Mutating a minibinder against a SUF system NifU family protein

The target is a SUF system NifU family Fe-S cluster assembly protein from the TACK group: MSEIFEEKILYHYEHPSNRGVIEDAQIKHRDLNTLCGDQVTIYASLDGDVISDIKFQGIGCAISMASTSMLTEKVKGMNIKDVLELGQKDVLDMLGIESLTPMRVKCAMLGLRTLQKGIIEYTAKSGAQSPPANGSYS

The starting binder has 71 residues: EVDWILRTASLFLKNYGDHAEVLDFLEIYARNVPVVTRETVERIREFYEALGGGDPEVRERIMELLRRKLQ

Backbone model:
Amino acid sequence: MSEIFEEKILYHYEHPSNRGVIEDAQIKHRDLNTLCGDQVTIYASLDGDVISDIKFQGIGCAISMASTSMLTEKVKGMNIKDVLELGQKDVLDMLGIESLTPMRVKCAMLGLRTLQKGIIEYTAKSGAQSPPANGSYS
Amino acid sequence: EVDWILRTASLFLKNYGDHAEVLDFLEIYARNVPVVTRETVERIREFYEALGGGDPEVRERIMELLRRKLQ
């Protein structure tokens, strides 16, 4: 069981899914783990509120890169609001790991954090169409 | 709309357990939102004051960004 998960992590580290750039992505965000200097940029295209394509660039440890690679496979076809609700348990389940040290948890979460911040940035910008000023509820 | 911002900020706090990450999220929102209402600014202020933590300089920067975007 654990050997299979180690092989999956090493495979995604050496052969990441969806590594690359999307030139006209609606979501583009870069973040880093200040403790170790790992960094990730996420690019996502949307069809409505659904992720239709996603790619990443990054430099980091095996856990952060493999987690980001697996995350890109997981979130294709998801609504961005559902992606915002993903958390640590979802990432650890994706990796097949019951627990990590606090330091390694931060590595594992880098990709998800970056994507979620990009979704926030996109959602905020999409409010450029002004809603009614007073928000009437009659 | 303001409800989704505050719900998401609460999820960030739960997910990452760090007031700095919550403020980072709110700063991203404040920098990118084109326009806000006075009610939205007040509710954001009430939210992070209820947290009781985080860097005061970051909190003031968020409020300054939001005030520049008032309708």

The site centres on a target helix bearing nonpolar Met109, Ile120 and Ala124, polar Gln116, and charged Arg113, Lys117 and Glu121. Beside it runs the target segment from Leu84 to Gln88. The binder faces this surface with its first two helices.

Every structure and binding effect here is computed, not measured. Each step mutates the incumbent, the best binder so far, and is judged against it.

1. Problem: If the binder carries Asp24 to Tyr and Ile28 to Asp, does binding get stronger? Solution: No, it is predicted to weaken greatly. In helix 2, Asp24 forms a salt bridge with target Lys117, and Ile28 rests on target Lys117 and Glu121. The variant cannot be placed reliably; losing the bridge and bringing an acid near target Glu121 may both hurt.

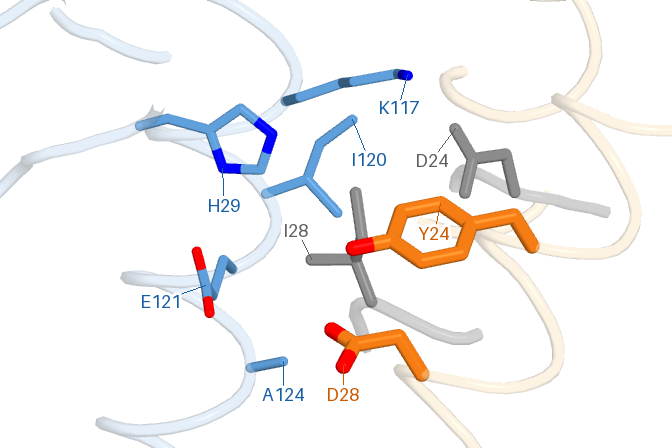
Asp24 to Tyr and Ile28 to Asp near target Lys117 and Glu121, with old side chains gray, new ones orange and target residues blue. The close-ups each come from a single predicted structure, whose polar contacts are dashed; only those that persist from model to model count as bonds in the text.

2. Problem: Is Asn15 to Phe with Asn32 to Ile worth synthesizing for tighter binding? Solution: No, it is expected to bind far worse. Asn15, in helix 1, hydrogen-bonds to the backbone of target Leu86, while Asn32, in helix 2, meets target Glu121 and Lys125. No dependable complex emerges, perhaps partly because phenylalanine's side chain cannot supply that bond.

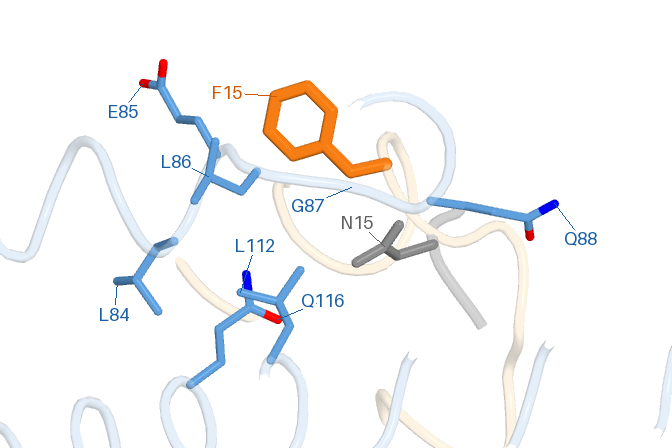
Asn15 to Phe beside target Leu86, Gly87 and Gln88.

3. Problem: Does Ile28 to His with Val33 to Phe improve binding, or is it a liability? Solution: It is a large predicted liability. Ile28 loses its aliphatic side chain, and loop residue Val33, which only grazes target Ala124, becomes bulky. Either could spoil the fit, but the binder's placement is too uncertain to tell.

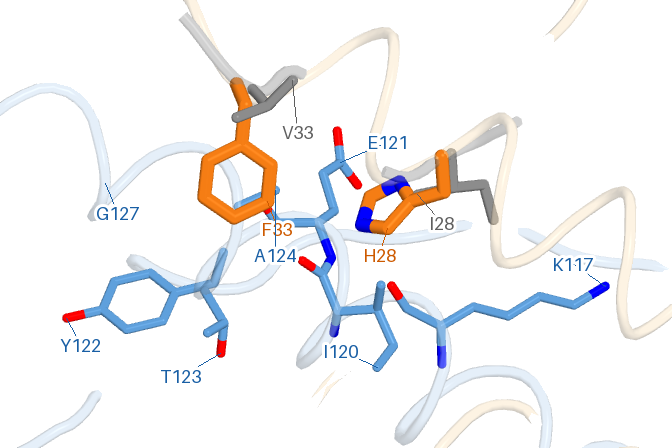
Ile28 to His and Val33 to Phe, overlaid on the earlier pose, near target Lys117, Glu121 and Ala124.

4. Problem: Consider Asn32 to Glu with Val33 to Ser. Does it raise, lower or preserve binding? Solution: It lowers predicted binding. Glu32 keeps asparagine's neighbours but brings negative charge close to target Glu121, suggesting repulsion. Ser33 brushes target Ala124 much as valine does.

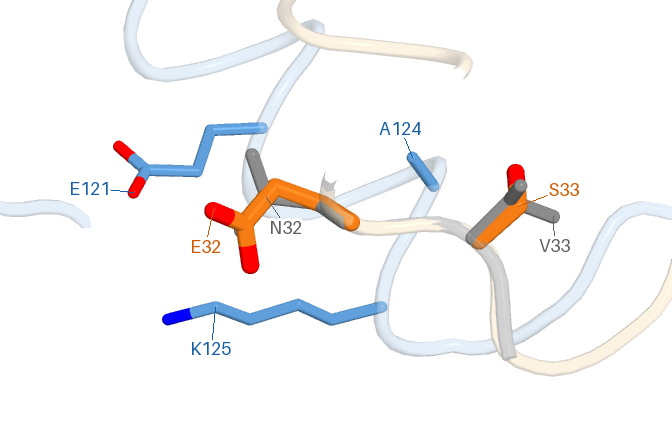
Asn32 to Glu and Val33 to Ser near target Glu121, Ala124 and Lys125.

5. Problem: Would Arg7 to His with Tyr16 to Leu strengthen binding? Solution: No, computed binding stays about the same. In helix 1, position 7 loses its salt bridge to target Glu85. Leu16 still leans on target Arg113, but lacks tyrosine's contact with target Met109 and its hydrogen bonds to target Gln116 and the Arg113 backbone. Binder Asp24's bridge also goes, so these polar links appear dispensable here.

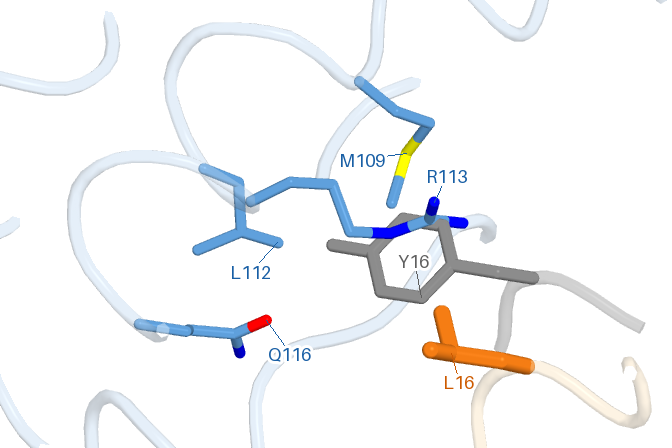
Tyr16 to Leu among target Met109, Arg113 and Gln116.

6. Problem: Is Glu1 to Ser with Asn32 to Lys worth making? Solution: Probably not; predicted binding looks unchanged. The previously free binder tip gains a backbone hydrogen bond to target Ser130, and Lys32 adds a salt bridge to target Glu121. Competition from water may leave such pairings little net value.

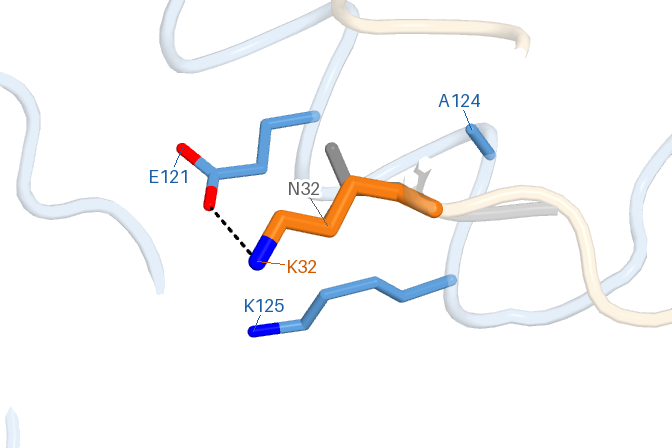
Asn32 to Lys near target Glu121 and Lys125.

7. Problem: Does Tyr16 to Ile with Thr37 to Phe help or hinder binding? Solution: It is predicted to hinder it severely. Loop residue Thr37 has no lasting target contact, and the variant has no trustworthy bound arrangement. Since leucine is tolerated at binder position 16, isoleucine's branching near the backbone may suit the helix poorly, or Phe37 may be responsible.

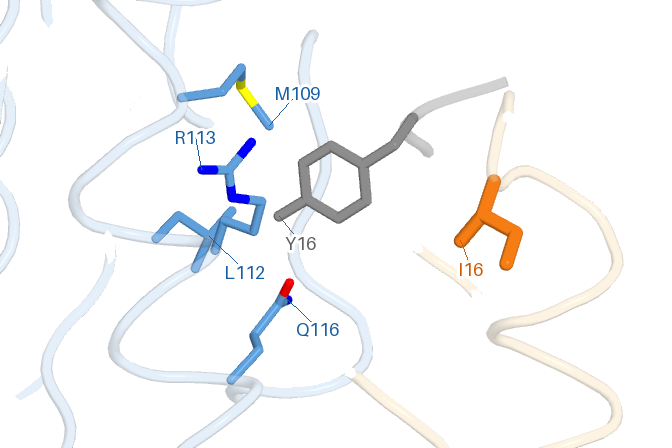
Tyr16 to Ile, overlaid on the earlier pose, near target Met109, Arg113 and Gln116.

8. Problem: Consider Glu1 to Phe with Gln71 to Val. Does binding rise, fall or hold? Solution: Modelled binding falls. Phe1 gains contact with target Thr123, Gly127 and Gln129, while binder position 71 stays off the interface. These contacts do not explain the decline.

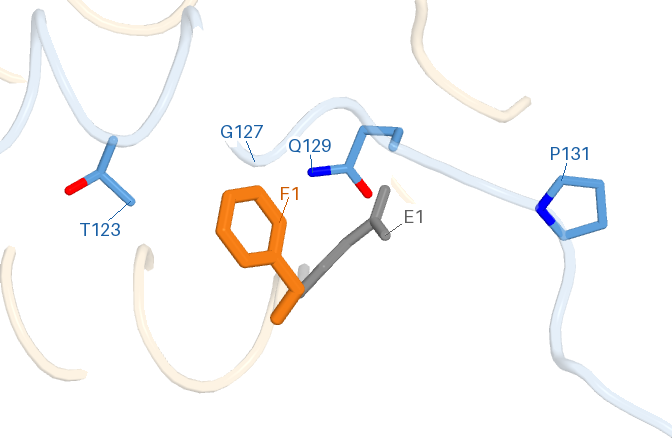
Glu1 to Phe near target Thr123, Gly127 and Gln129.

9. Problem: With Asn15 to Trp and Asn32 to Asp, does the binder hold more tightly? Solution: No, its predicted hold is much weaker. Trp15 lies against target Gln88, giving up the hydrogen bond to target Leu86. Asp32 puts an acid near target Glu121, and binder Tyr29 leaves target Ala124. The lost bond and charge repulsion are both plausible causes.

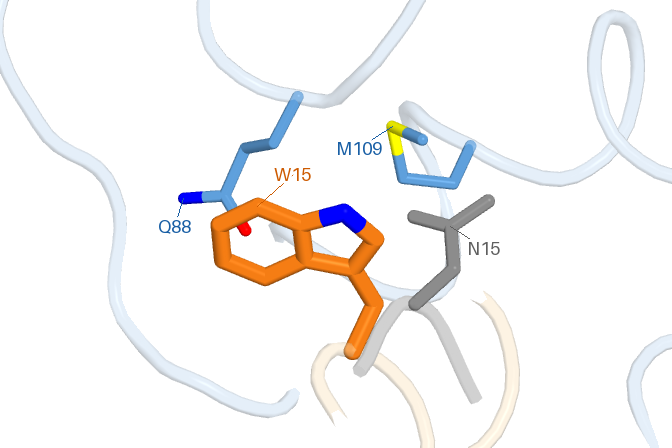
Asn15 to Trp near target Gln88 and Met109, with the old binder overlaid on the new pose.

10. Problem: Does Glu1 to Ser with His19 to Phe merit synthesis? Solution: Yes, predicted binding is far better, and this becomes the incumbent. Ser1 merely skims target Gln129, and position 19, in helix 2, has no persistent target contact before or after. Binder Phe25 gains target Gln116, while binder Thr8 loses target Ile120. These small changes leave the large gain unexplained.

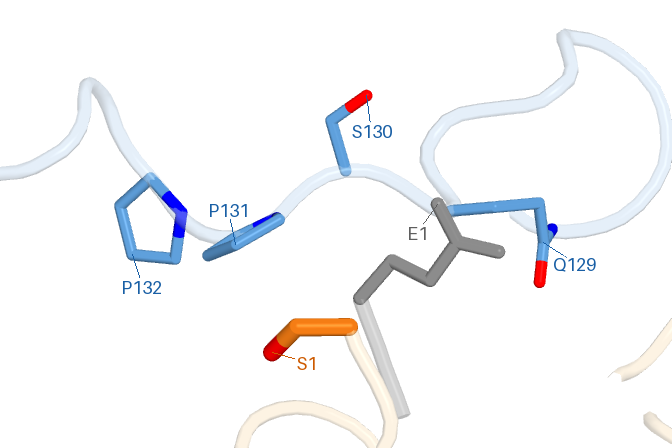
Glu1 to Ser beside target Gln129 and Ser130.

11. Problem: Is Asp24 to Glu with Ile28 to Pro an improvement or a liability? Solution: It is a major predicted liability. Ile28 covers target Lys117, Ile120 and Glu121 in the incumbent, whereas the variant finds no convincing position. Proline lacks a backbone amide hydrogen and probably disrupts helix 2, though Glu24 may contribute.

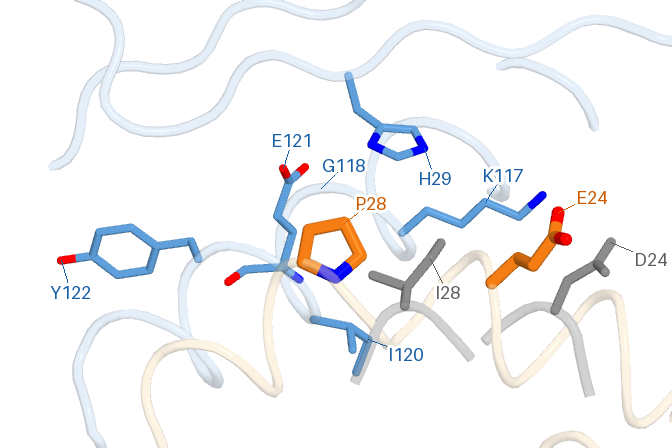
Ile28 to Pro and Asp24 to Glu, overlaid on the earlier pose, near target Lys117, Ile120 and Glu121.

12. Problem: Consider Leu11 to Tyr with Phe25 to Trp. What happens to binding? Solution: It is predicted to drop. Leu11 sits against target Glu85, which Tyr11 scarcely reaches. Trp25 keeps target Gln116 and Ile120 but loses Lys117. The binder shifts, and its Phe12 trades target Leu84, Gln116 and Ile120 for Arg113, suggesting that the larger side chains crowd the interface.

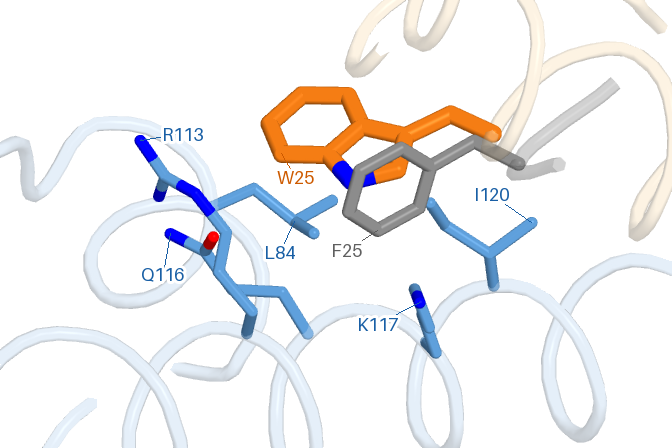
Phe25 to Trp near target Gln116, Lys117 and Ile120.

13. Problem: Would Tyr16 to Gln with Tyr29 to Asn make binding stronger? Solution: No, computed binding weakens sharply. These tyrosines cover target Met109 and Ala124 respectively, and Tyr16 hydrogen-bonds to target Gln116. The variant's placement is unresolved; smaller polar side chains presumably cover those nonpolar spots poorly.

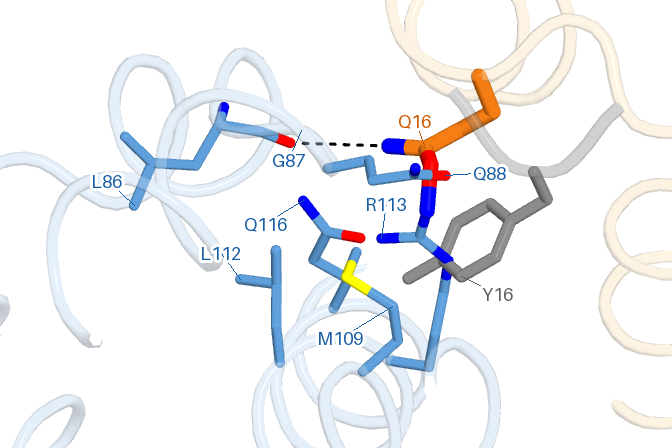
Tyr16 to Gln near target Met109, Arg113 and Gln116.

14. Problem: Is Phe12 to Leu with Tyr48 to Ile worth synthesizing? Solution: Likely so; it is predicted to bind better and becomes the incumbent. In helix 1, Phe12 presses on target Leu84, Gln116 and Ile120, while Leu12 only grazes the last two. However, binder Thr8 now reaches target Leu84 and Ile120, and binder Phe25 adds target Arg113. The smaller residue may let its neighbours settle, or position 48, off the interface in helix 3, may act indirectly.

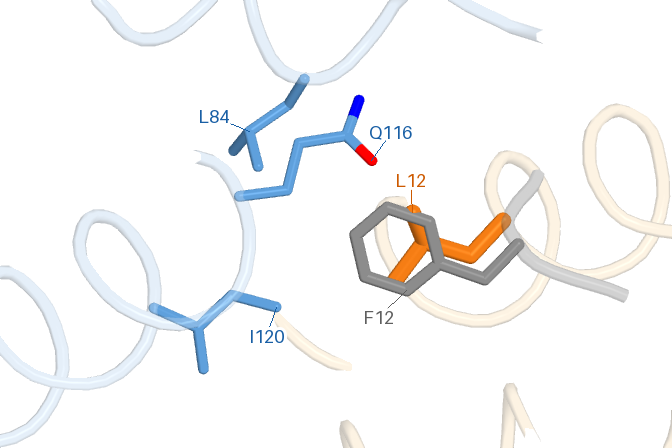
Phe12 to Leu near target Leu84, Gln116 and Ile120.

15. Problem: Does Asp24 to Tyr with Val36 to Gln aid binding or harm it? Solution: It does great harm to predicted binding. Position 24 loses its faint contact with target Lys117, loop position 36 remains unengaged, and binder Phe25 loses target Arg113. Removing an acid near target lysine may matter, but the contacts hardly explain so large a fall.

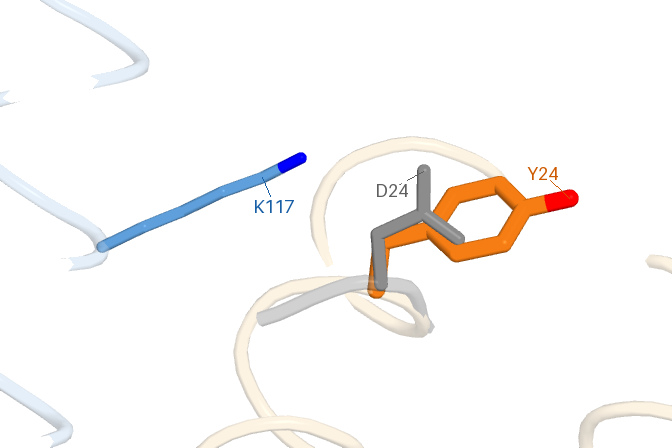
Asp24 to Tyr beside target Lys117.

16. Problem: Consider Phe25 to Leu with Val35 to His. Is binding raised, lowered or preserved? Solution: Modelled binding is greatly lowered. Phe25 spans target Arg113, Gln116, Lys117 and Ile120, of which Leu25 retains only Ile120. Loop position 35 stays out of contact. Salt bridges gained with target Glu85 and Lys117 apparently cannot compensate for having no ring at either binder position 12 or 25.

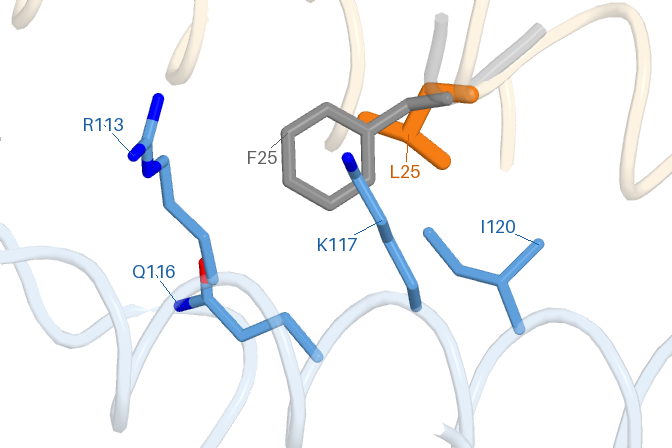
Phe25 to Leu facing target Arg113, Gln116, Lys117 and Ile120.

17. Problem: If the binder carries Leu12 to Phe and Phe25 to Ala, does binding strengthen? Solution: Yes, it is predicted to, and this becomes the incumbent. Ala25 hardly reaches target Ile120, but Phe12 takes over target Gln116, Lys117 and Ile120. Binder Ile5 also meets target Ile120, binder Arg7 bridges to target Glu85, and binder Asn15 bonds to the target Gln88 backbone. This patch seems to prefer one ring with a smaller neighbour.

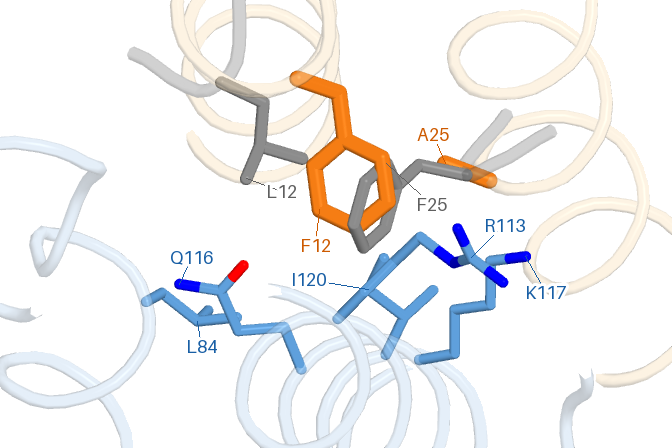
Leu12 to Phe and Phe25 to Ala near target Gln116, Lys117 and Ile120.

18. Problem: Is Asp18 to Glu with Glu21 to Asp worth making? Solution: Probably not; computed binding is about level. The longer Glu18, in a loop, turns a glancing contact with target Lys106 into a salt bridge. The shorter Asp21, in helix 2, keeps its bridge to target Arg113 but loses that to Lys117. Gain and loss may cancel.

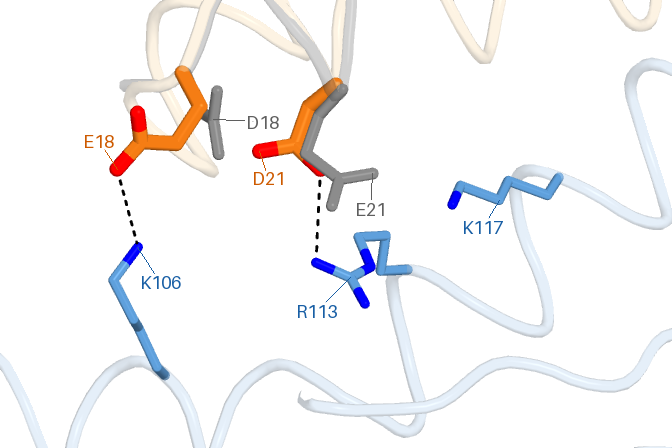
Asp18 to Glu and Glu21 to Asp near target Lys106, Arg113 and Lys117.

19. Problem: Does Phe12 to Gln with Asp24 to Glu improve binding, or is it a liability? Solution: It is a predicted liability. Gln12 exchanges the ring's broad packing for a hydrogen bond to target Gln116, while Glu24 keeps the bridge to target Lys117. Binder Ile5 loses target Ile120, and binder Asn15 its bond to target Gln88. Reduced nonpolar coverage is the likely cost.

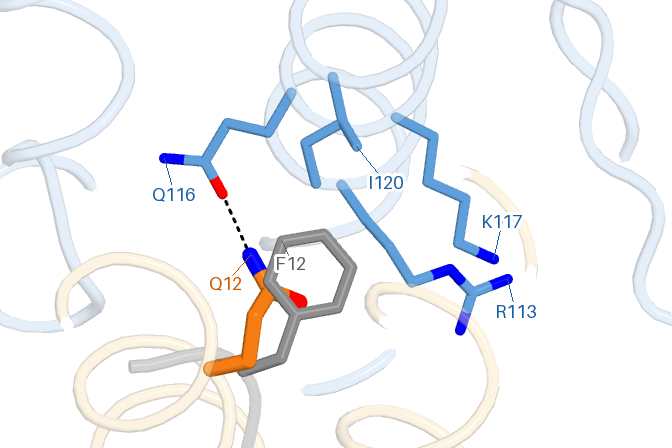
Phe12 to Gln near target Gln116, Lys117 and Ile120.

The best design, from step 17, is predicted to bind far better than the start. It carries Glu1 to Ser, His19 to Phe, Phe25 to Ala and Tyr48 to Ile: SVDWILRTASLFLKNYGDFAEVLDALEIYARNVPVVTRETVERIREFIEALGGGDPEVRERIMELLRRKLQ

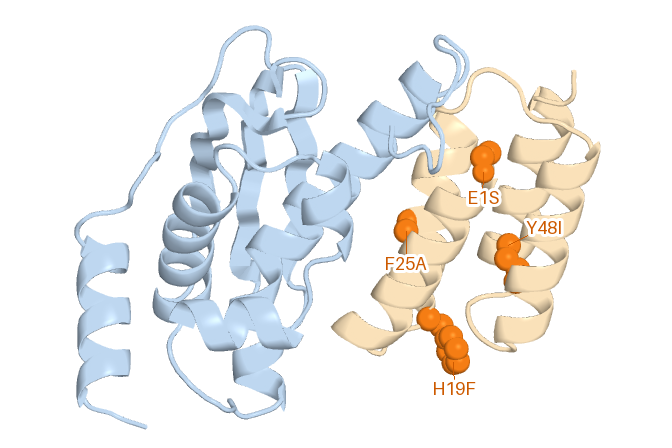
The final complex, with the target pale blue, the binder pale orange and side chains that differ from the start as orange spheres.

The predictions favor nonpolar coverage around target Ile120, supplied by binder Trp4, Ile5, Thr8, Phe12 and Ile28. They prefer one phenylalanine at binder position 12 or 25, with a smaller residue at the other. Around this centre, they favor Asn15 for bonding to the target backbone, tyrosine or leucine at 16 against target Arg113, and Tyr29 over target Ala124. Binder acids at 21 and 24 complement target Arg113 and Lys117, although extra salt bridges bring no clear benefit.

The predictions disfavor variants with aromatics at binder position 15 or 24, acids at 32 near target Glu121, polar residues or proline at 28, or no ring at either 12 or 25. Because the mutations come in pairs, each single-position preference remains an inference.